What a Nanobody Needs to Hold an Activator of Hsp90 ATPase Homolog 1-like Protein

The target is an activator of Hsp90 ATPase homolog 1-like protein from Micromonospora: MLHMWDENLVGLWDSGPYDYGVMESSWICLRGDGTGWSAWANAAGGASLSQLTWICPHEGQVELRYTWTASGTGSPGAPPALTEVDEEGPDDTLVRTTFAVSMDMPSIGGPPVMTLHFEESVECSHRYGLLTREADHLLARSRQEQGSPSAP
The starting nanobody, with residues numbered sequentially along the chain: QVQLQESGGGLVQAGGSLRLSCAASGNLDNITISGWYRQAPGKERELVAGISSSGGTYYADSVKGRFTISRDNAKNTVYLQMNSLKPEDTAVYYCAVAQRSEKRTYNSRYYWGQGTQVTVSS

The predicted pose of the binder on its target:
């Protein structure tokens, strides 16, 4: 069986430790079953959430296939939840990049954090700090919310 | 590349008003938020106000009710109307924008103006 999930990628990853300037932040959640999602938000309430699948076709390489994206206005929080959806639909974006995982010093200071480094940007960031390996809990506005992705 | 040019700073008495302008030029595709930061001597730069491409706004608690951010898309210009100014508002004010790609394979880029001085005398 050719299932190429690198366990080091499983988790919820946050660009926050590496965000200088703090106008935008990104999140990537990669689940052990090859599913996941990504999100971004800005300080003025713009936000987007995307569903994706992922594999590691070769050691140190990840491929993310986006399937659905919703954008609009998000609630405060990390990661955001959409409170108003302006646009949503199928997304066929394919992102392929090499990566590395190591302990690194955040740009914003503080103790070292487990860091996911991408050769090519993912959600417009090269570096993400690990929030948790428990990837199943990211359900805000995901398909796991029984098909009702948007509120108000 | 994005170029940002601030104007409108100066000296004003407490209680007065100023309007800062930030004219943008260059490749303006996919700017998701434009904003104003300020930096007083010896302090870290802080985000004062922001306006998203969809029209949402952000204000720091210290300026809510006194400052208003707005945008004129025809002129590619963002404004910060500053009313009821206090000596604590004295700082260099910087216009900033974030530019993202919908393709997710391009880096976020942040662009800054040169800064304009605002001085509020008591």
């Amino acid at each position: 069986m050719l299932h190429m999930w690198d366990e080091n990628l499983v988790g919820l990853w946050d660009s926050g430790p590496y965000d200088y300037g703090v106008m935008e932040s990104s999140w990537i959640c990669l689940r052990g079953d090859g599913t996941g999602w990504s999100a971004w938000a800005n300080a003025a309430g713009g936000a987007s959430l995307s569903q994706l699948t992922w594999i590691c076709p070769h050691e140190g390489q990840v491929e993310l296939r986006y399937t659905w994206t919703a954008s609009g206005t998000g609630s405060p929080g990390a990661p955001p939840a959409l409170t108003e959806v302006d646009e949503e639909g199928p997304d066929d974006t394919l992102v392929r990049t090499t990566f590395a995982v190591s302990m690194d010093m955040p740009s914003i200071g503080g103790p070292p954090v487990m860091t996911l480094h991408f050769e090519e940007s993912v959600e417009c960031s090269h570096r993400y700090g690990l929030l948790t390996r428990e990837a199943d809990h990211l359900l805000a506005r995901s398909r796991q919310e029984q098909g009702s992705p948007s509120a108000p | 590349q994005v170029q940002l040019q601030e104007s409108g700073g100066g000296l004003v008495q407490a209680g007065g008003s100023l309007r800062l302008s930030c004219a943008a030029s260059g490749n303006l595709d996919n700017i998701t938020i434009s904003g104003w930061y300020r930096q007083a001597p010896g302090k870290e730069r802080e985000l004062v106000a922001g306006i998203s491409s969809s029209g949402g706004t952000y204000y720091a608690d210290s300026v809510k009710g006194r400052f208003t951010i707005s945008r004129d898309n025809a002129k590619n210009t963002v404004y910060l109307q500053m009313n009821s100014l206090k000596p604590e508002d004295t700082a260099v004010y910087y216009c900033a924008v974030a530019q993202r790609s919908e393709k997710r394979t391009y880096n976020s880029r942040y662009y800054w103006g040169q800064g304009t001085q605002v001085t509020v005398s008591s």

Every structure and every verdict on binding below comes out of computation; nobody has measured any of it in the laboratory.

1. What happens when a small polar residue in CDR2 becomes a long, charged one? The first candidate carries S52K. In the starting design, which is also the first working design, Ser52 rests against the target's Ala44. Predicted affinity is much lower, and the working design stays as it is. The model no longer settles on a reliable placement for Lys52. A likely reason is size and charge: lysine brings both to a spot where a small side chain meets a small, nonpolar alanine.

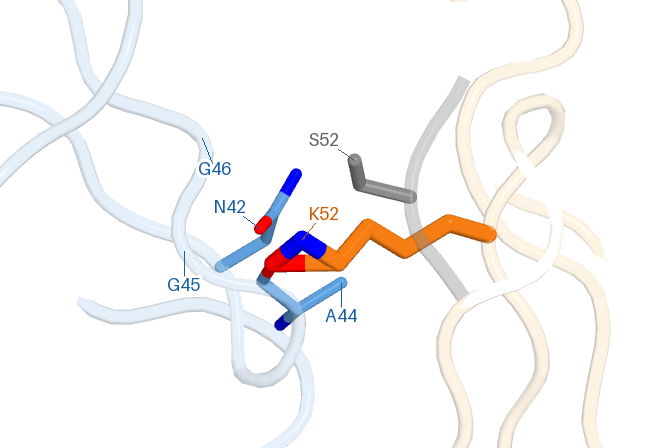
S52K in close-up, old side chain gray and new one orange, with the target's Asn42, Ala44, Gly45 and Gly46 in blue. Only one of the repeated predictions is pictured each time, with dashes for its possible hydrogen bonds; only those that persist from model to model count as bonds in the text.

2. Can CDR1 and CDR3 change together, through T32V and A98P? Thr32 lies against the target's Trp40, and its backbone hydrogen-bonds to Asn42. Ala98, in CDR3, has only light contact with Met23 and Glu24. This candidate is predicted to bind far worse, so neither mutation is kept. No dependable pose emerges for either new residue. Proline's stiff backbone may disturb CDR3, but the two changes are not tested apart, so the blame cannot be assigned.

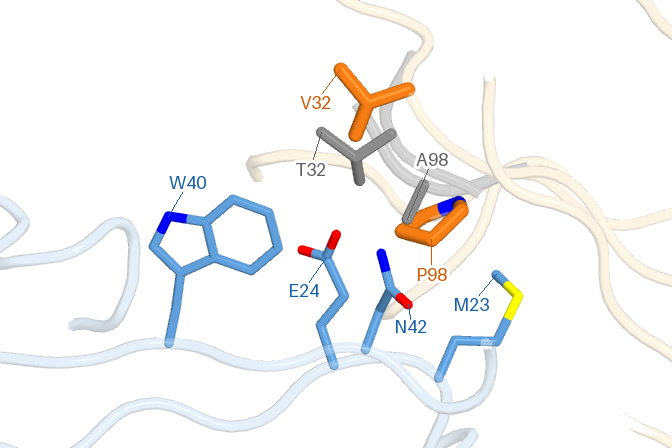
T32V and A98P, with the variant laid onto the earlier design's pose, near the target's Met23, Glu24, Trp40 and Asn42.

3. What if CDR2 swaps an aromatic ring for a positive charge while CDR3 gains a ring? The mutations are Y58R and S108Y. Tyr58 covers the target's Ala43 and Ala44, while Ser108 sits lightly beside Glu24 and Cys124. Together they are expected to hurt binding badly, and the working design is unchanged. Neither new side chain is placed with confidence. Arginine is probably a poor substitute for an aromatic ring over two alanines, though Tyr108 may share the fault.

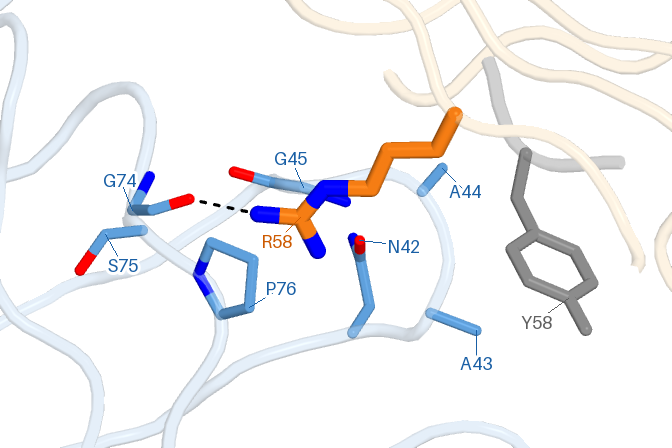
Y58R in close-up, with the target's Asn42, Ala43, Ala44, Gly45, Gly74, Ser75 and Pro76.

4. Does a slightly larger hydrophobic residue help at the start of CDR3? The candidate has V97I, at a position where Val97 makes slight contact with the target's Met23. Predicted binding is essentially unchanged, so the mutation is not carried forward. Ile97 keeps the same slight contact. Elsewhere, the backbone of the binder's Arg104 now pairs with that of Glu123, and Thr105 forms a backbone hydrogen bond to Ser121. The swap is between two similar nonpolar side chains, which fits the small effect.

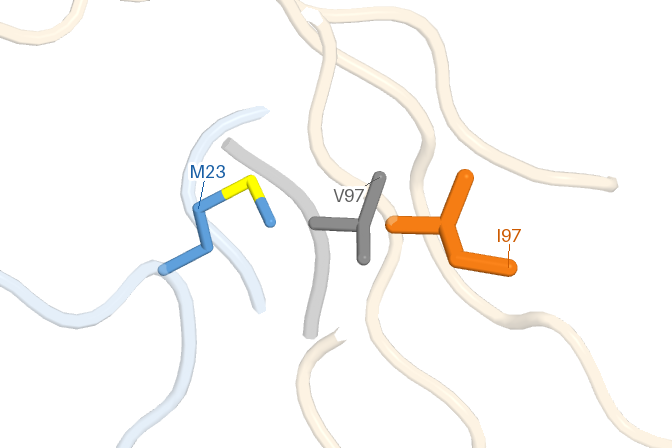
V97I in close-up, with the target's Met23.

5. How does the complex respond to G56I in CDR2 combined with R100F in CDR3? Gly56 only grazes the target's Ala44. Arg100 does more, lying against Trp40 and forming a salt bridge with Glu123. The pair is predicted to destabilize the complex severely, and both mutations are dropped. The model finds no trustworthy position for Ile56 or Phe100. Phenylalanine has no charge with which to answer Glu123, a plausible part of the loss, but the contribution of Ile56 remains unknown.

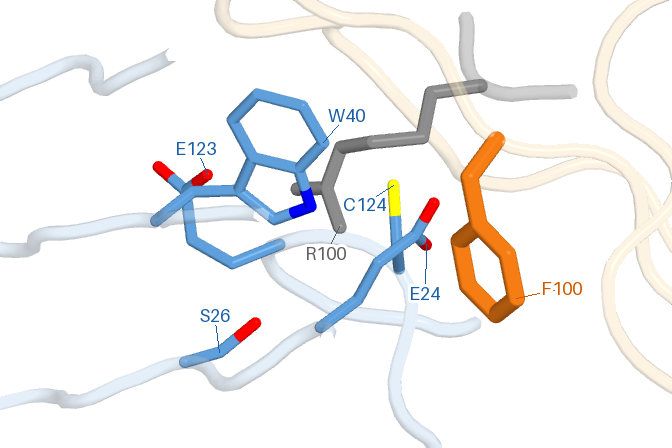
R100F in close-up, with the target's Glu24, Ser26, Trp40, Glu123 and Cys124.

6. What if position 100 is cut back to a small side chain, with a CDR2 change alongside? Here the mutations are S52V and R100A. Ser52 touches the target's Ala44, and Arg100 contacts Trp40 and bridges to Glu123. Predicted binding is far weaker, and the working design stands. Neither Val52 nor Ala100 receives a confident placement. Alanine removes the positive charge facing Glu123, which may well matter, but the pairing hides how much each mutation costs.

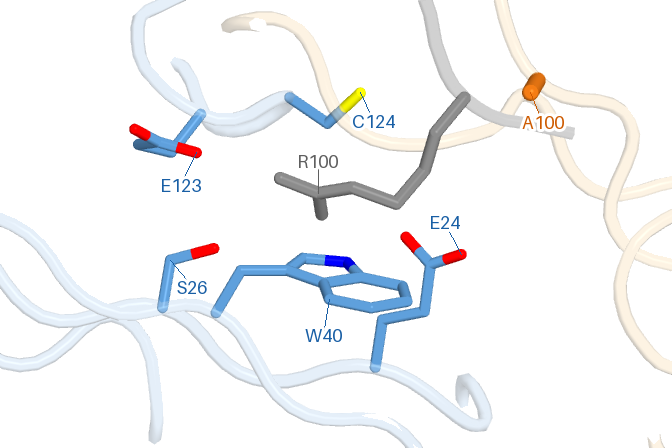
R100A in close-up, with the target's Glu24, Ser26, Trp40, Glu123 and Cys124.

7. And what does position 100 do when it is changed alone? R100V replaces the same arginine, with its Trp40 contact and Glu123 salt bridge, and leaves everything else intact. The candidate is predicted to bind worse, a plain loss, and the mutation is not kept. Val100 has just a faint contact with Glu24, while the binder's Tyr110 gains a hydrogen bond to that same glutamate. That gain evidently does not compensate, and the lost positive charge is the likeliest explanation.

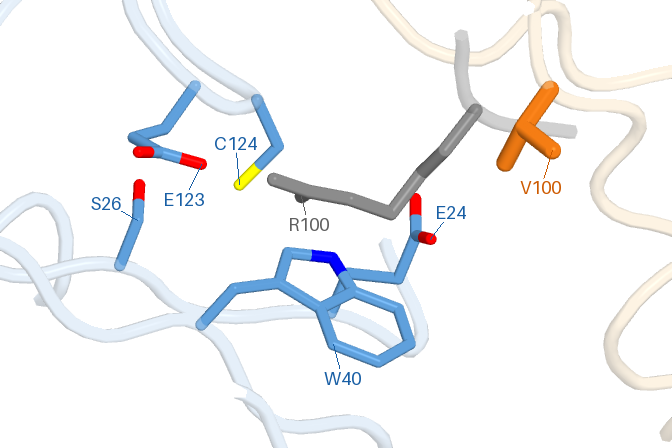
R100V in close-up, with the target's Glu24, Ser26, Trp40, Glu123 and Cys124.

8. Is a greasy side chain enough at position 58? Y58L tests this alone, replacing the CDR2 tyrosine that covers the target's Ala43 and Ala44. Predicted affinity is much lower, so Tyr58 remains. Leu58 is not given a reliable pose. Since leucine is itself hydrophobic, the inference is that the broad aromatic ring matters here, beyond simple greasiness.

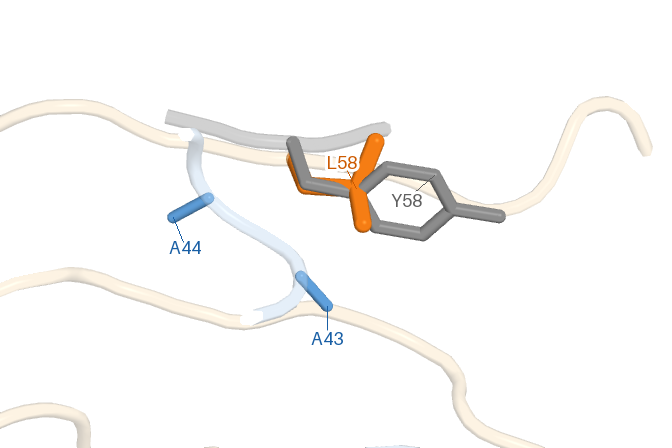
Y58L in close-up, with the target's Ala43 and Ala44.

9. Can CDR3 accept a proline near its start and an acid further along? The mutations are A96P and S108D. Ala96 makes light contact with the target's Met23, and Ser108 sits lightly near Glu24 and Cys124. The combination is expected to hurt binding greatly, and nothing is carried forward. Both new residues lack a confident placement. Asp108 would put a negative charge near the negative Glu24, a plausible source of repulsion, although Pro96 could be equally responsible.

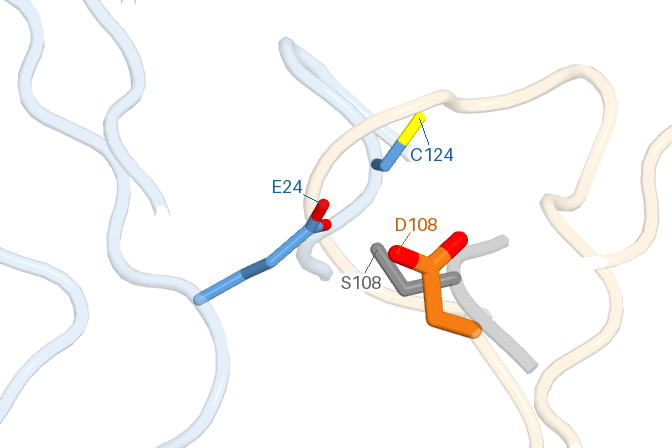
S108D, with the variant laid onto the earlier design's pose, near the target's Glu24 and Cys124.

10. What do E102S and K103R do in the middle of CDR3? Glu102 has no lasting contact with the target, and Lys103 only brushes Thr93. Predicted binding comes out about level, and the working design is kept. Neither Ser102 nor Arg103 holds a steady contact. Nearby, the binder's Tyr106 now meets Tyr66, hydrogen-bonds to Asp91 and pairs backbone to backbone with Glu123, while Arg104 loses its hydrogen bond to Thr69. The mutated side chains contribute little before or after, which suits the flat result.

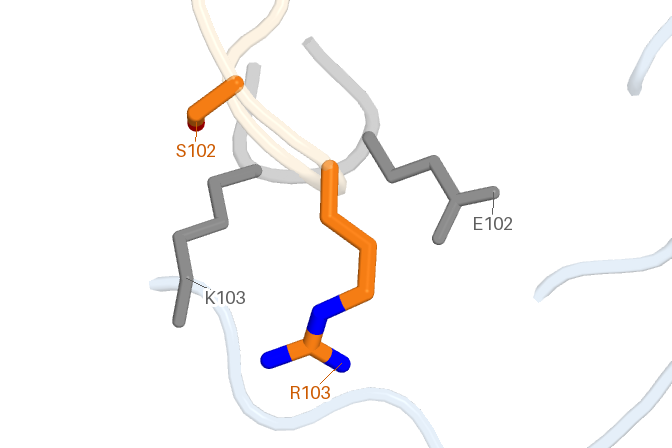
K103R and E102S, with the old binder laid onto the new pose and no target residue close enough to be drawn.

11. What if CDR2 takes a proline at position 51? I51P is the only mutation, and Ile51 has slight contact with the target's Ala44. The candidate is predicted to bind far worse, so isoleucine stays. Pro51 is left without a dependable pose. So light a contact hardly explains so large a drop; proline's rigid backbone may be disturbing the loop itself.

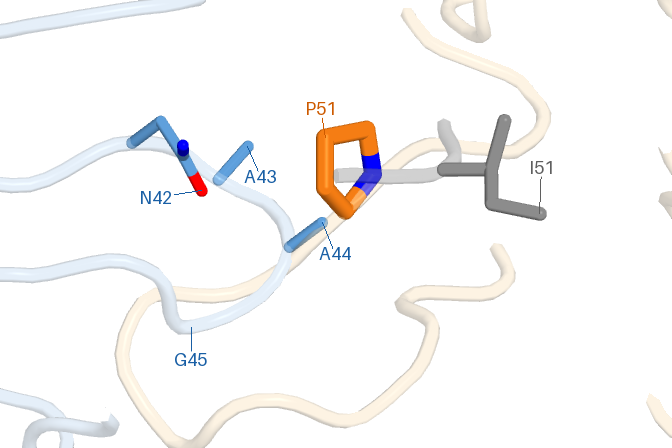
I51P, with the variant laid onto the earlier design's pose, near the target's Asn42, Ala43, Ala44 and Gly45.

12. How about a very large residue in CDR2 with a polar one in CDR3? The candidate has G50W and Y106N. Gly50 lightly meets the target's Ala44, and Tyr106 lies loosely near Ser121 and Cys124. Predicted binding is much weaker, and both mutations are set aside. The model cannot place Trp50 or Asn106 with confidence. Tryptophan's bulk in glycine's place is a reasonable suspect, but the share due to Asn106 is not known.

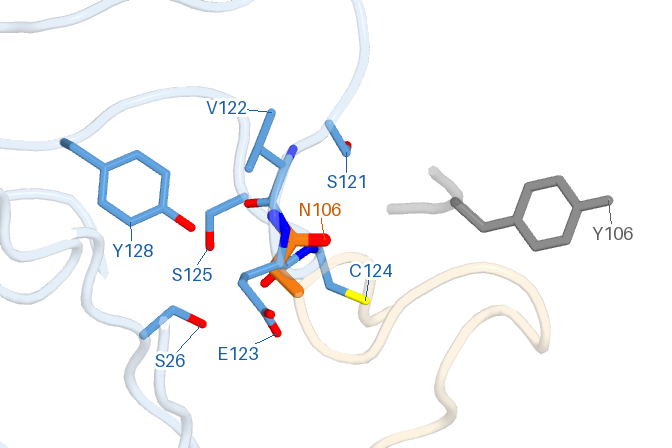
Y106N, with the variant laid onto the earlier design's pose, near the target's Ser26, Ser121, Val122, Glu123, Cys124, Ser125 and Tyr128.

13. What if both of these loops receive valine, through I51V and Y106V? Ile51 touches the target's Ala44 lightly, and Tyr106 does the same with Ser121 and Cys124. The pair is predicted to stabilize the complex, a clear gain, and both mutations enter the working design. Val51 and Val106 keep the light contacts of their predecessors. The backbone of Arg104 now pairs with those of Glu123 and Cys124, though Tyr110 loses its contact with Met23. The added backbone pairing may explain the gain, but which valine matters is unresolved.

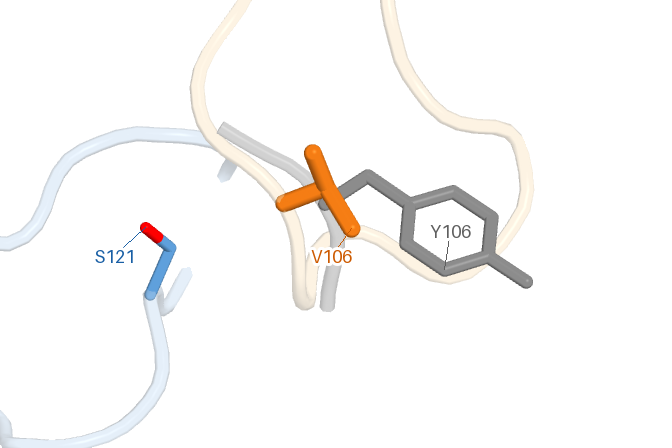
Y106V in close-up, with the target's Ser121.

14. Does one extra methyl group matter at position 108? S108T is made alone on the new working design, where Ser108 hydrogen-bonds to the target's Glu24 and pairs through its backbone with Cys124. Predicted affinity is clearly higher, and Thr108 is carried forward. It keeps the backbone pairing with Cys124 but not the hydrogen bond to Glu24, while Thr105 gains a backbone pairing with Ser121. That new pairing may help, yet the contacts do not fully account for the improvement.

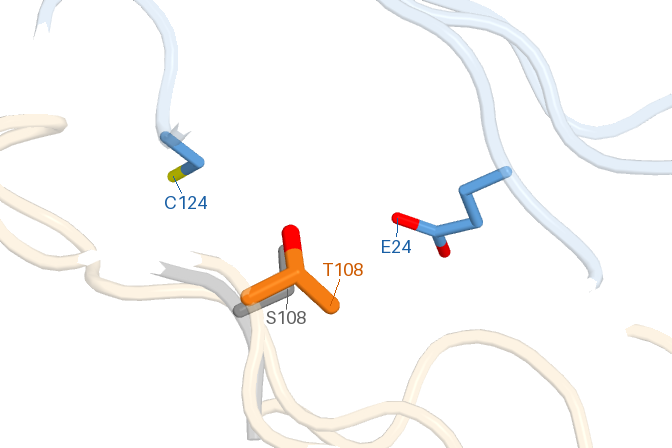
S108T in close-up, with the target's Glu24 and Cys124.

15. Can CDR1 make do with a shorter hydrophobic residue while CDR3 gains a charge? The mutations are I33V and S101R. Ile33 nestles against the target's Met23, Asn42, Ala43 and Ala44; Ser101 has slight contact with Cys124. Together they are predicted to destabilize the complex strongly, and the working design holds. Val33 still reaches Met23 and Asn42 but not the two alanines, and Arg101 finds no lasting partner. Also gone are Thr32's backbone hydrogen bond to Asn42, Arg100's contact with Glu24 and Thr105's backbone pairing with Ser121. Valine's smaller size probably costs some coverage, but Arg101 cannot be excluded.

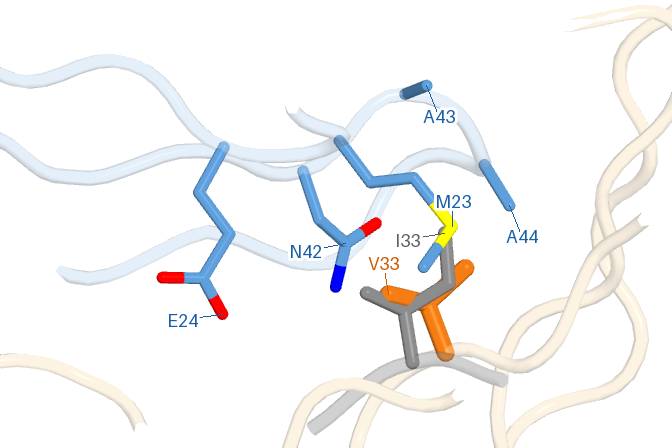
I33V in close-up, with the target's Met23, Glu24, Asn42, Ala43 and Ala44.

16. What follows from S101V and T108P in CDR3? Ser101 lightly touches the target's Cys124, and Thr108 pairs with that residue backbone to backbone. Predicted binding is far weaker, and neither mutation is kept. Val101 has no steady contact. Pro108 still lies against Cys124 but without the backbone pairing, as might be expected of proline, whose backbone is poorly suited to it. Arg100 loses its salt bridge with Glu123 and its contact with Glu24, and Thr105 loses its pairing with Ser121. The two mutations' shares cannot be separated.

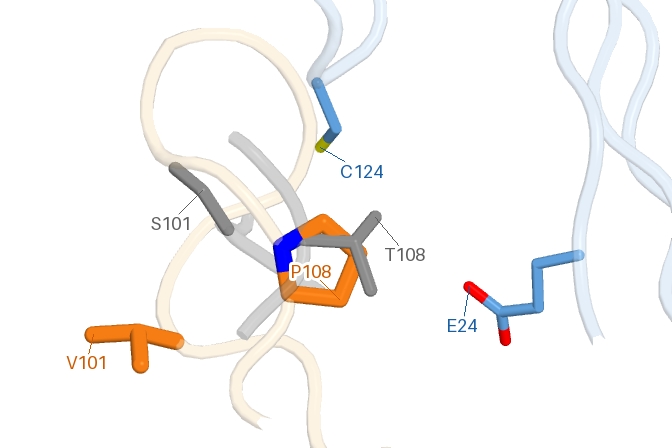
T108P and S101V in close-up, with the target's Glu24 and Cys124.

The best design overall is the starting nanobody with I51V, Y106V and S108T, and it is predicted to bind far better than the start: QVQLQESGGGLVQAGGSLRLSCAASGNLDNITISGWYRQAPGKERELVAGVSSSGGTYYADSVKGRFTISRDNAKNTVYLQMNSLKPEDTAVYYCAVAQRSEKRTVNTRYYWGQGTQVTVSS

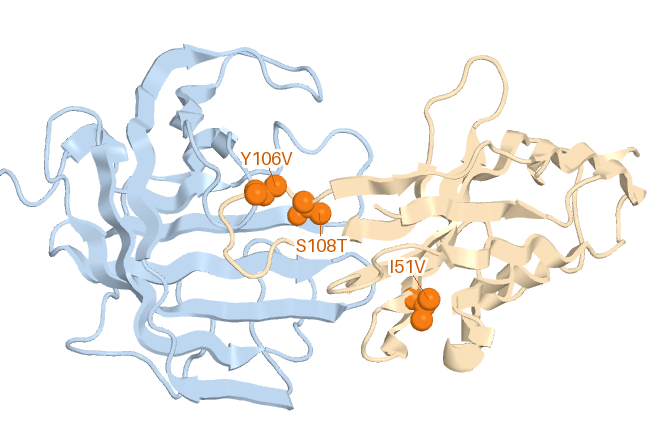
The whole final complex, target pale blue and binder pale orange, with the side chains that differ from the start shown as orange spheres.

What does this target want from a binder? The predictions favor positive charge in CDR3 facing the target's acids. Arg100 reaches Glu24 and Glu123, and replacing it with valine alone weakens predicted binding; phenylalanine and alanine also fare badly, though in company. Arg104 bridges Asp91 and Glu123, and looks worth keeping, although it is never tested.

Against Ala43 and Ala44, the predictions favor an aromatic Tyr58, since leucine alone fails, and a small Ser52, since lysine alone fails. Ile33 also covers this patch and appears preferable to valine, with the caution that valine is tried only alongside S101R.

Along the edge formed by Ser121, Glu123 and Cys124, backbone pairing from Arg104, Thr105 and Thr108 seems valuable. Threonine is favored over serine at 108, while tyrosine, aspartate and proline there all appear in poor combinations. Valine at 51 and 106 is favored only as a pair.

What should be avoided? Proline at 51 is the clearest case, and prolines at 96, 98 and 108 are suspect but never isolated. The predictions also speak against losing the charge at 100 and against a long, charged side chain at 52.